User: The target is glutamate 5-kinase from Gammaproteobacteria.

Target sequence: MKIDKTLVVKFGTSTLTQGSAKLNLPHMIDIVRQLAQLHQAGFRLVIVTSGAIAAGRHYLNHPQLPPTIASKQLLAAVGQSQLIQTWEKLFAIYDIHIGRFY

Starting minibinder: SNIFVKVFNFGDIIIILISDEEFDDEYIKKIIKKIIKKFAGDDDDDDDDFNEKDFFEGFDEDDIMKIVKEIIKELLNQ

The two are predicted to dock like this:
């Protein structure tokens, strides 16, 4: 019995990195596989994801930055695109396109 | 039929909505409010020092973004 319901899922930075210094792609692949199955079953998905700062830090090769808000903003700005691209590439396997900007 | 997607960016937090039905603005507002309320209750410690000025810089001024910005602002001032 399937309910036409919204499913809210939250992924913190530690879940997405699995304790490493970068996003854990094997783990995110499995997450997206399960989310795609739930969407196919009729669930509306709401995904709340952190990890932009961690992704930005890795993309910039772990820069030595002062512990300031400006440094965190820089890391988040860079990492937002990396995190969204990662989610988009994985969801696109299932024909779900989340980040088209043209 | 088609898949409808909306993405909202709030610094370290991204909210992705995926649905078989189009979203209306009132529904989005309710969902975003519920999400932010639940996020405030979780213990996710990957951000040591967060300042609302730095977090909200660069946000758009539409109605939905204003509401989410205010909710996040309240959460971070706890």
């Amino acid at each position: 019995m399937k309910i036409d319901k919204t499913l809210v899922v939250k992924f913190g930075t530690s879940t997405l990195t699995q304790g490493s210094a970068k996003l854990n792609l094997p783990h995110m692949i499995d997450i997206v596989r399960q989310l795609a199955q739930l969407h196919q079953a009729g669930f509306r998905l709401v995904i709340v994801t952190s990890g932009a700062i961690a992704a930005g830090r890795h993309y910039l090769n772990h820069p030595q930055l002062p512990p300031t808000i400006a440094s965190k903003q820089l890391l988040a700005a860079v990492g937002q695109s990396q995190l969204i691209q990662t989610w988009e590439k994985l969801f696109a396997i299932y024909d779900i396109h989340i980040g088209r900007f043209y | 039929s088609n898949i409808f997607v909306k993405v909202f960016n709030f610094g370290d937090i991204i909210i992705i909505l995926i649905s078989d039905e189009e979203f209306d603005d009132e529904y989005i507002k309710k969902i975003i409010k519920k999400i932010i309320k639940k996020f405030a209750g979780d213990d996710d410690d990957d951000d040591d020092d967060f300042n609302e000025k730095d977090f909200f810089e660069g946000f758009d001024e539409d109605d939905i973004m204003k509401i989410v910005k205010e909710i996040i602002k309240e959460l971070l001032n706890q």

Expert: All structures and outcomes here come from computation, not laboratory measurement.

User: What happens with the binder substitutions aspartate 20 to threonine, glutamate 21 to valine and aspartate 54 to threonine?

Expert: Predicted affinity falls, and no reliable pose emerges. Of the three original residues, only Glu21 has a substantial contact, a salt bridge to target Arg44. Valine cannot supply that charge, which may explain the loss. The starting design remains the best design so far.

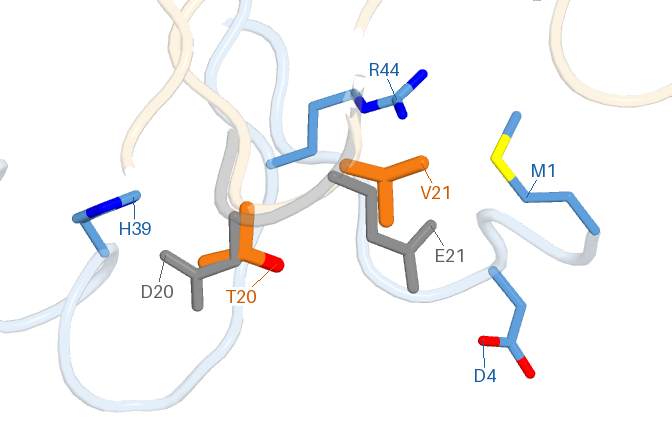
Glutamate 21 to valine and aspartate 20 to threonine near target His39 and Arg44, with old side chains gray, new ones orange and target residues blue. Each close-up shows one of several predicted models, with close polar atoms joined by dashes; some don't hold up in repeat predictions, and the text doesn't count them.

User: What about valine 7 to glutamate with isoleucine 13 to valine?

Expert: The pair is predicted to diminish binding, leaving the pose uncertain. Binder Val7 rests against target Ile98, an unwelcoming neighbor for a charge, while binder Ile13 only grazes the target. Neither substitution is kept.

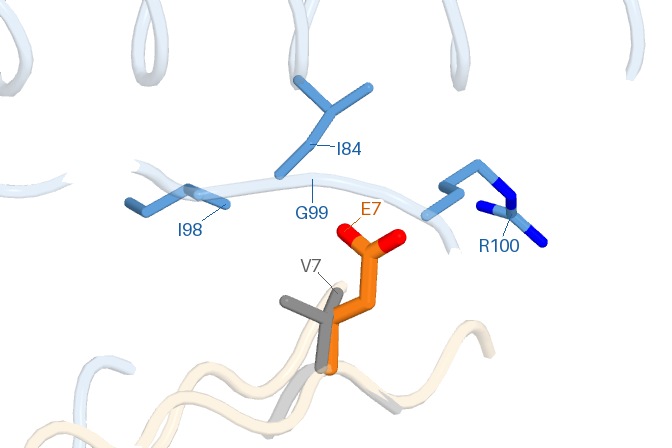
Valine 7 to glutamate near target Ile84 and Ile98.

User: And isoleucine 16 to alanine with aspartate 54 to proline?

Expert: Predicted affinity falls sharply, with no dependable pose, so both are dropped. Binder Ile16, in the second strand, pairs its backbone with target Ile47 and nestles against Ile47, Trp87 and Ile98. Alanine would shrink that hydrophobic contact, but proline could also disrupt the binder's second helix.

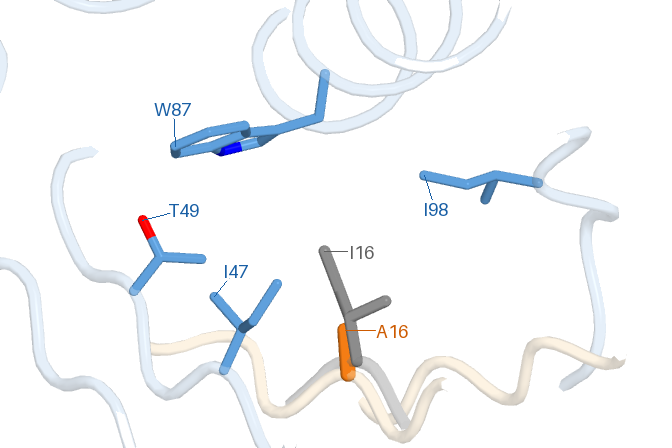
Isoleucine 16 to alanine beside target Ile47, Trp87 and Ile98.

User: How do asparagine 9 to proline and glutamate 61 to aspartate fare?

Expert: They are predicted to boost binding, giving a new best design so far. In the binder's first strand, Pro9 leans on target Gln80, which asparagine only brushed. Position 61 has no lasting contact either way. The pose shifts, and binder Asp12 gains backbone hydrogen bonds with target Gly51 and Ala52, perhaps because proline stiffens the nearby turn.

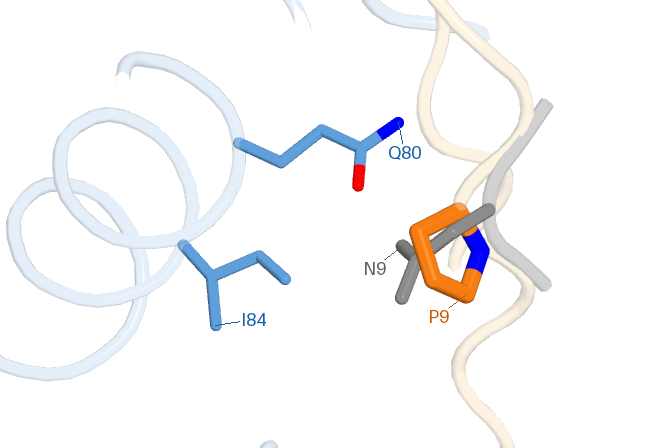
Asparagine 9 to proline near target Gln80 and Ile84.

User: Next come isoleucine 16 to proline, isoleucine 31 to threonine and phenylalanine 55 to tyrosine.

Expert: Predicted affinity falls steeply and the pose becomes unreliable, so none stays. Proline lacks the backbone hydrogen used in strand pairing, probably weakening the link to target Ile47. The other two add hydroxyls where the binder meets target Val46 and Val8, and may contribute.

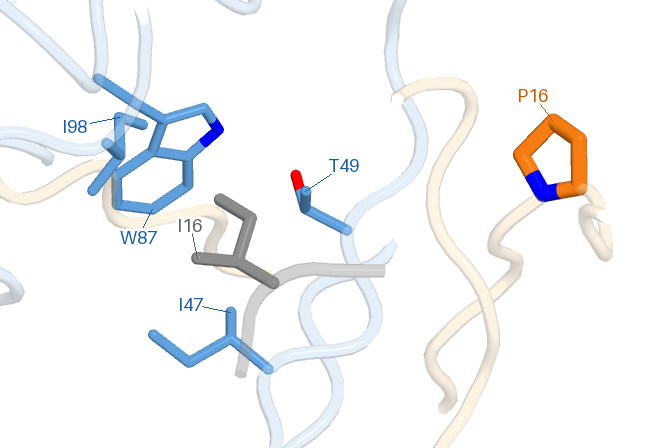
Isoleucine 16 to proline, overlaid on the earlier pose, near target Ile47 and Trp87.

User: What about isoleucine 16 to phenylalanine, isoleucine 18 to threonine and aspartate 20 to threonine?

Expert: This round is predicted to diminish binding greatly, yields no trustworthy pose and is discarded. Phenylalanine may crowd the site by target Trp87. Binder Thr18 offers less hydrophobic surface to target Phe91 and Ile96, and Thr20 cannot keep aspartate's salt bridge to target Lys2. Their effects cannot be separated.

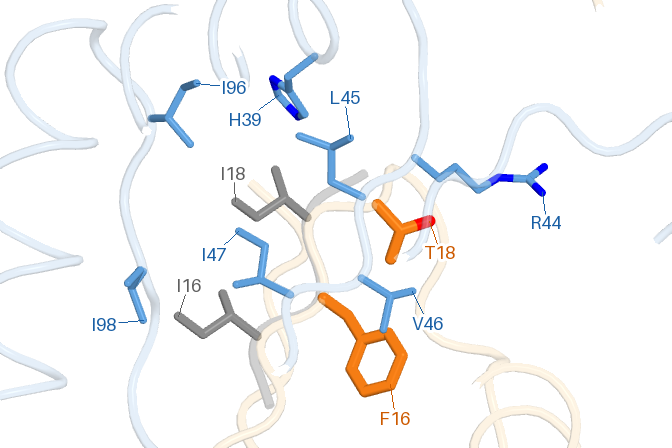
Isoleucine 18 to threonine and isoleucine 16 to phenylalanine near target His39, Ile47 and Ile96.

User: What does valine 7 to glutamate do alone?

Expert: Predicted affinity falls a long way, with no credible pose, and valine stays. It now touches both Ile84 and Ile98 of the target, where burying a carboxylate would probably be costly.

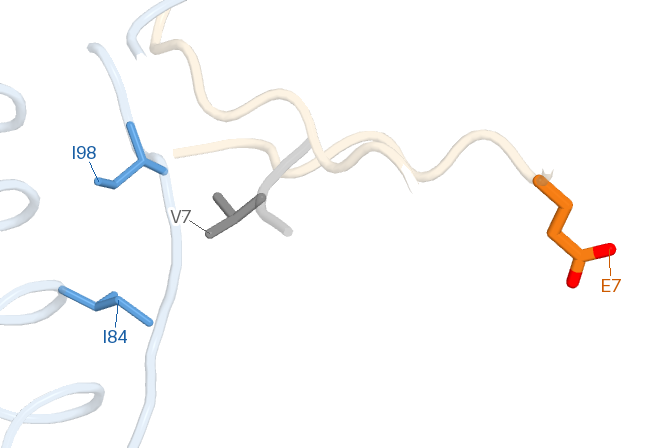
Valine 7 to glutamate, overlaid on the earlier pose, beside target Ile84 and Ile98.

User: And phenylalanine 10 to tyrosine with isoleucine 14 to alanine?

Expert: Predicted affinity rises, and both are carried forward. Binder position 10 still only skims target Gln80. Ala14 keeps the backbone pairing with target Thr49 but gives up side-chain contact with Thr49, Leu83 and Ile84.

The smaller residue may let the binder settle differently. In the shifted pose, binder Ile13 and Asp54 hydrogen-bond to target Gln80 and Gln73 respectively, and binder Leu17 meets target Arg44, although contacts with target Ile98 are lost.

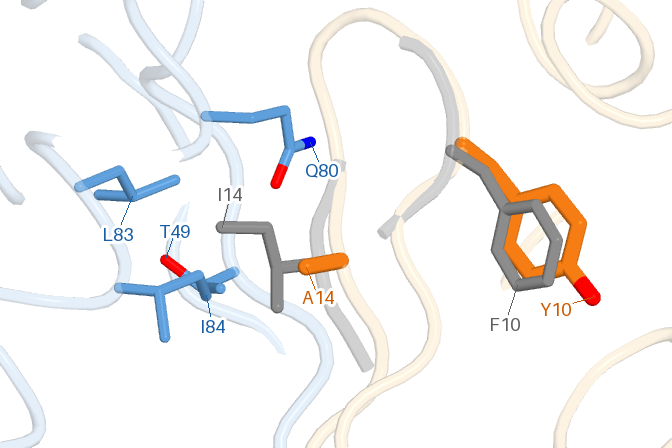
Isoleucine 14 to alanine and phenylalanine 10 to tyrosine near target Thr49, Gln80, Leu83 and Ile84.

User: How about isoleucine 13 to lysine with valine 68 to isoleucine?

Expert: Binding is predicted to diminish, so neither is retained. Binder Lys13 preserves the contacts with target Ser50 and Gln80 and adds Thr49, while binder position 68 trades target Val48 for Leu38. The pose moves, and the binder loses contacts with target Arg44, Gln73 and Lys10, apparently outweighing its gains elsewhere.

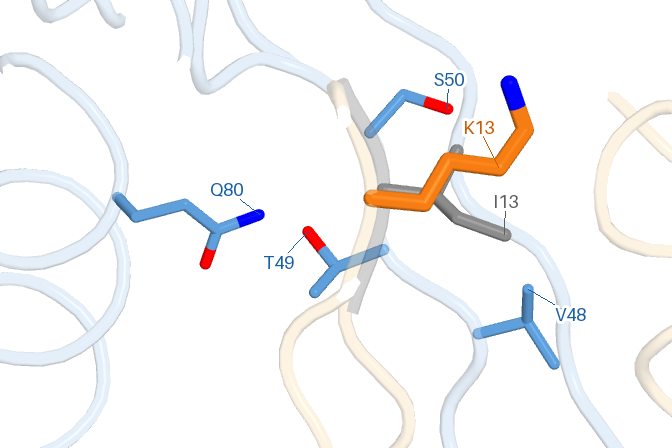
Isoleucine 13 to lysine near target Thr49, Ser50 and Gln80.

User: What follows from leucine 17 to serine?

Expert: A large fall in predicted affinity, with no convincing pose, so it is rejected. Binder Leu17 lies against target Arg44. Small, polar serine probably fails to fill that space and may destabilize the binder's second strand.

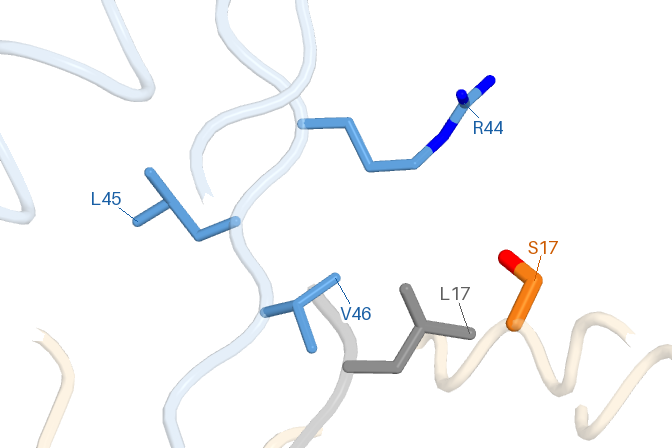
Leucine 17 to serine, overlaid on the earlier pose, near target Arg44 and Val46.

User: And leucine 17 to isoleucine, phenylalanine 23 to tyrosine and leucine 76 to phenylalanine?

Expert: Together they are predicted to boost binding and become the best design so far. Binder Ile17 contacts target Val46 in place of Arg44. That arginine now hydrogen-bonds with binder Tyr23 and lies against binder Phe76, where the old residues hardly reached it. Binder Val7 also regains target Ile98 and pairs with the backbone of Tyr102. No single substitution can take the credit.

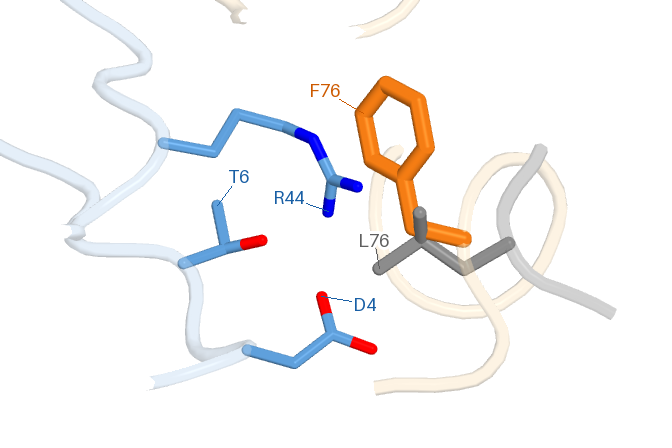
Leucine 76 to phenylalanine near target Thr6 and Arg44.

User: On this design, what do valine 7 to glutamate and isoleucine 13 to valine do?

Expert: Predicted affinity falls heavily, no firm pose remains, and both are dropped. Binder Val7 sits among target Ile84, Ile98 and Phe101, which probably exclude a charge. Trimming binder Ile13 beside target Ser50 may add to the loss.

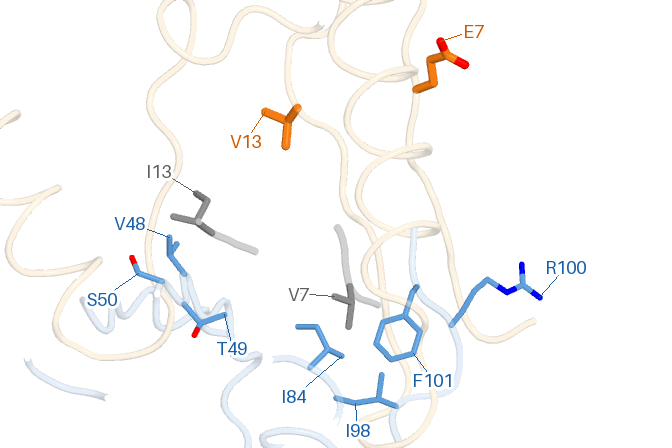
Isoleucine 13 to valine and valine 7 to glutamate, overlaid on the earlier pose, near target Ser50, Ile84, Ile98 and Phe101.

User: What about aspartate 54 to lysine?

Expert: It is predicted to diminish binding, so aspartate stays. Binder Asp54 hydrogen-bonds to target Gln73, whereas lysine finds no stable partner, suggesting that a short acceptor suits this spot. Binder Ile17 also loses target Val46.

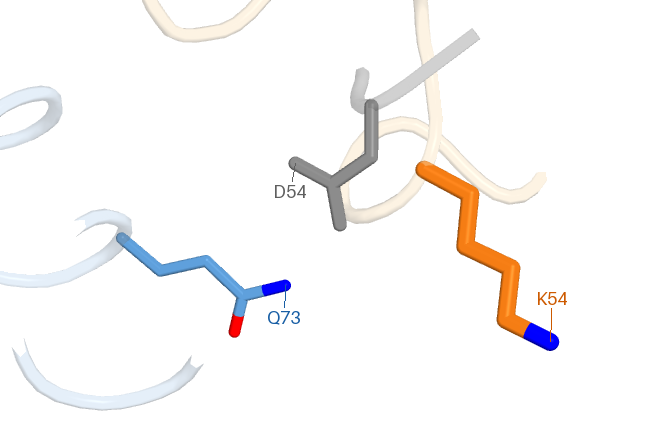
Aspartate 54 to lysine near target Gln73.

User: And valine 7 to glutamate with aspartate 54 to glutamate?

Expert: Predicted affinity falls drastically, the pose is unresolved, and neither is kept. A charge against the target's Ile84 and Ile98 could account for this alone, so little is learned about whether binder Glu54 could hold target Gln73.

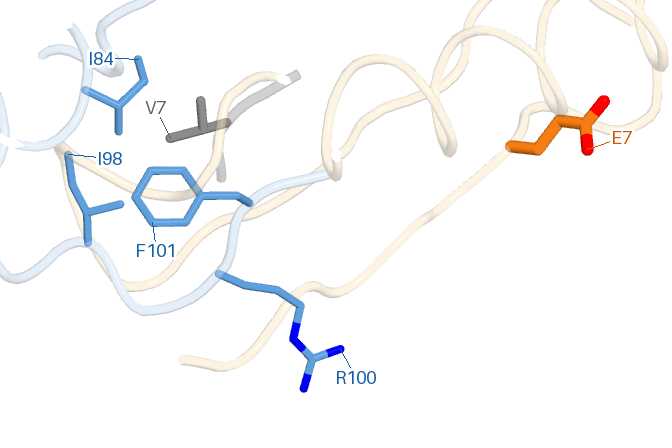
Valine 7 to glutamate, overlaid on the earlier pose, near target Ile84, Ile98 and Phe101.

User: How do isoleucine 3 to histidine, isoleucine 18 to glutamine and aspartate 25 to methionine fare?

Expert: They are predicted to diminish binding severely and are set aside. Binder His3 loses target His39 and Ile96. Binder Gln18 keeps its backbone pairing with target Leu45 and hydrogen-bonds to His39, but abandons Phe91 and Ile96. Binder Met25 touches target Phe101, giving up a salt bridge to Arg100 and a hydrogen bond to Tyr102. The new contacts seem poor compensation for the lost hydrophobic packing and charge pairing.

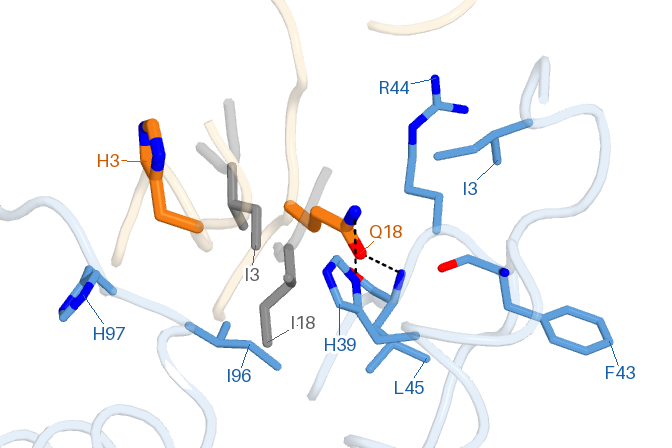
Binder isoleucine 18 to glutamine and isoleucine 3 to histidine near target His39, Leu45 and Ile96.

User: What about isoleucine 72 to valine?

Expert: Predicted affinity rises, making this the best design so far. In the binder's third helix, Val72 keeps target Thr6 and Val46 and adds Val8. The shorter side chain may let the helix sit closer, as binder Lys69 also reaches target Val8. Elsewhere, binder Val5 gains backbone pairing with target Gly99.

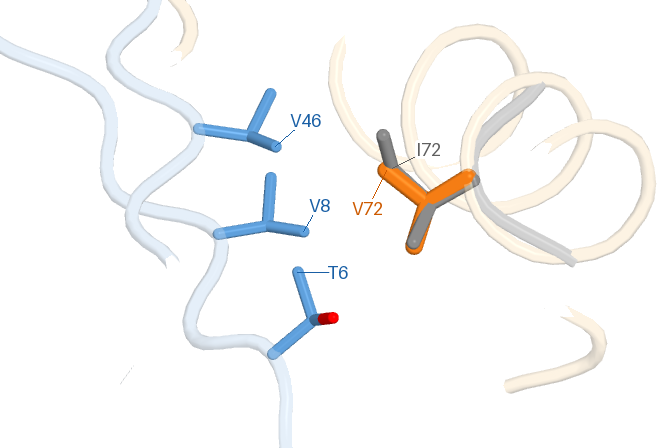
Isoleucine 72 to valine beside target Thr6, Val8 and Val46.

User: And isoleucine 13 to phenylalanine, isoleucine 16 to leucine and aspartate 20 to tyrosine?

Expert: Predicted affinity falls, so none is adopted. Binder Phe13 makes the same contacts as isoleucine, and Leu16 keeps target Ile47 and Trp87 but loses Thr49. Binder Tyr20 exchanges the salt bridge to target Lys2 for contacts with His39 and Gly42. Either loss could matter.

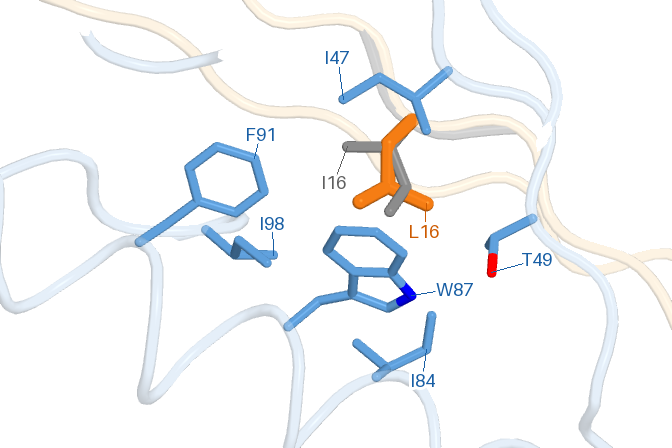
Isoleucine 16 to leucine near target Ile47, Thr49 and Trp87.

User: Which design is best overall?

Expert: The one completed by isoleucine 72 to valine. Its modelled interface is confident, and its predicted affinity is far above the starting design's.

Final sequence: SNIFVKVFPYGDIAIIIISDEEYDDEYIKKIIKKIIKKFAGDDDDDDDDFNEKDFFEGFDDDDIMKIVKEIVKELFNQ

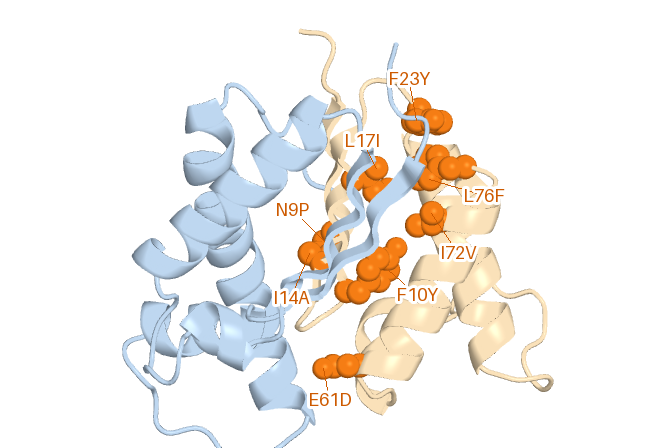
The final complex, with the target pale blue, the binder pale orange and side chains that differ from the start as orange spheres.

User: What does this target want from a binder?

Expert: The predictions favor a strand whose positions 14, 16 and 18 pair with the backbone of target Thr49, Ile47 and Leu45. Binder Ile16 and Ile18, with Ile3, Val5 and Val7, cover the target's hydrophobic patch around Trp87, Phe91, Ile96 and Ile98. Binder position 17 suits a bulky hydrophobic residue, and compact valines at 68 and 72 fit against target Val8. Pro9 and Ala14 belong to favored combinations.

Around this core, the predictions favor binder Asp20 for target Lys2, Asp54 for target Gln73, and Glu21, Tyr23 and Phe76 for target Arg44. They most clearly disfavor glutamate at binder position 7, serine at 17 and lysine at 54. Replacing Ile16 or making position 18 polar also looks risky, though those substitutions only appear alongside others.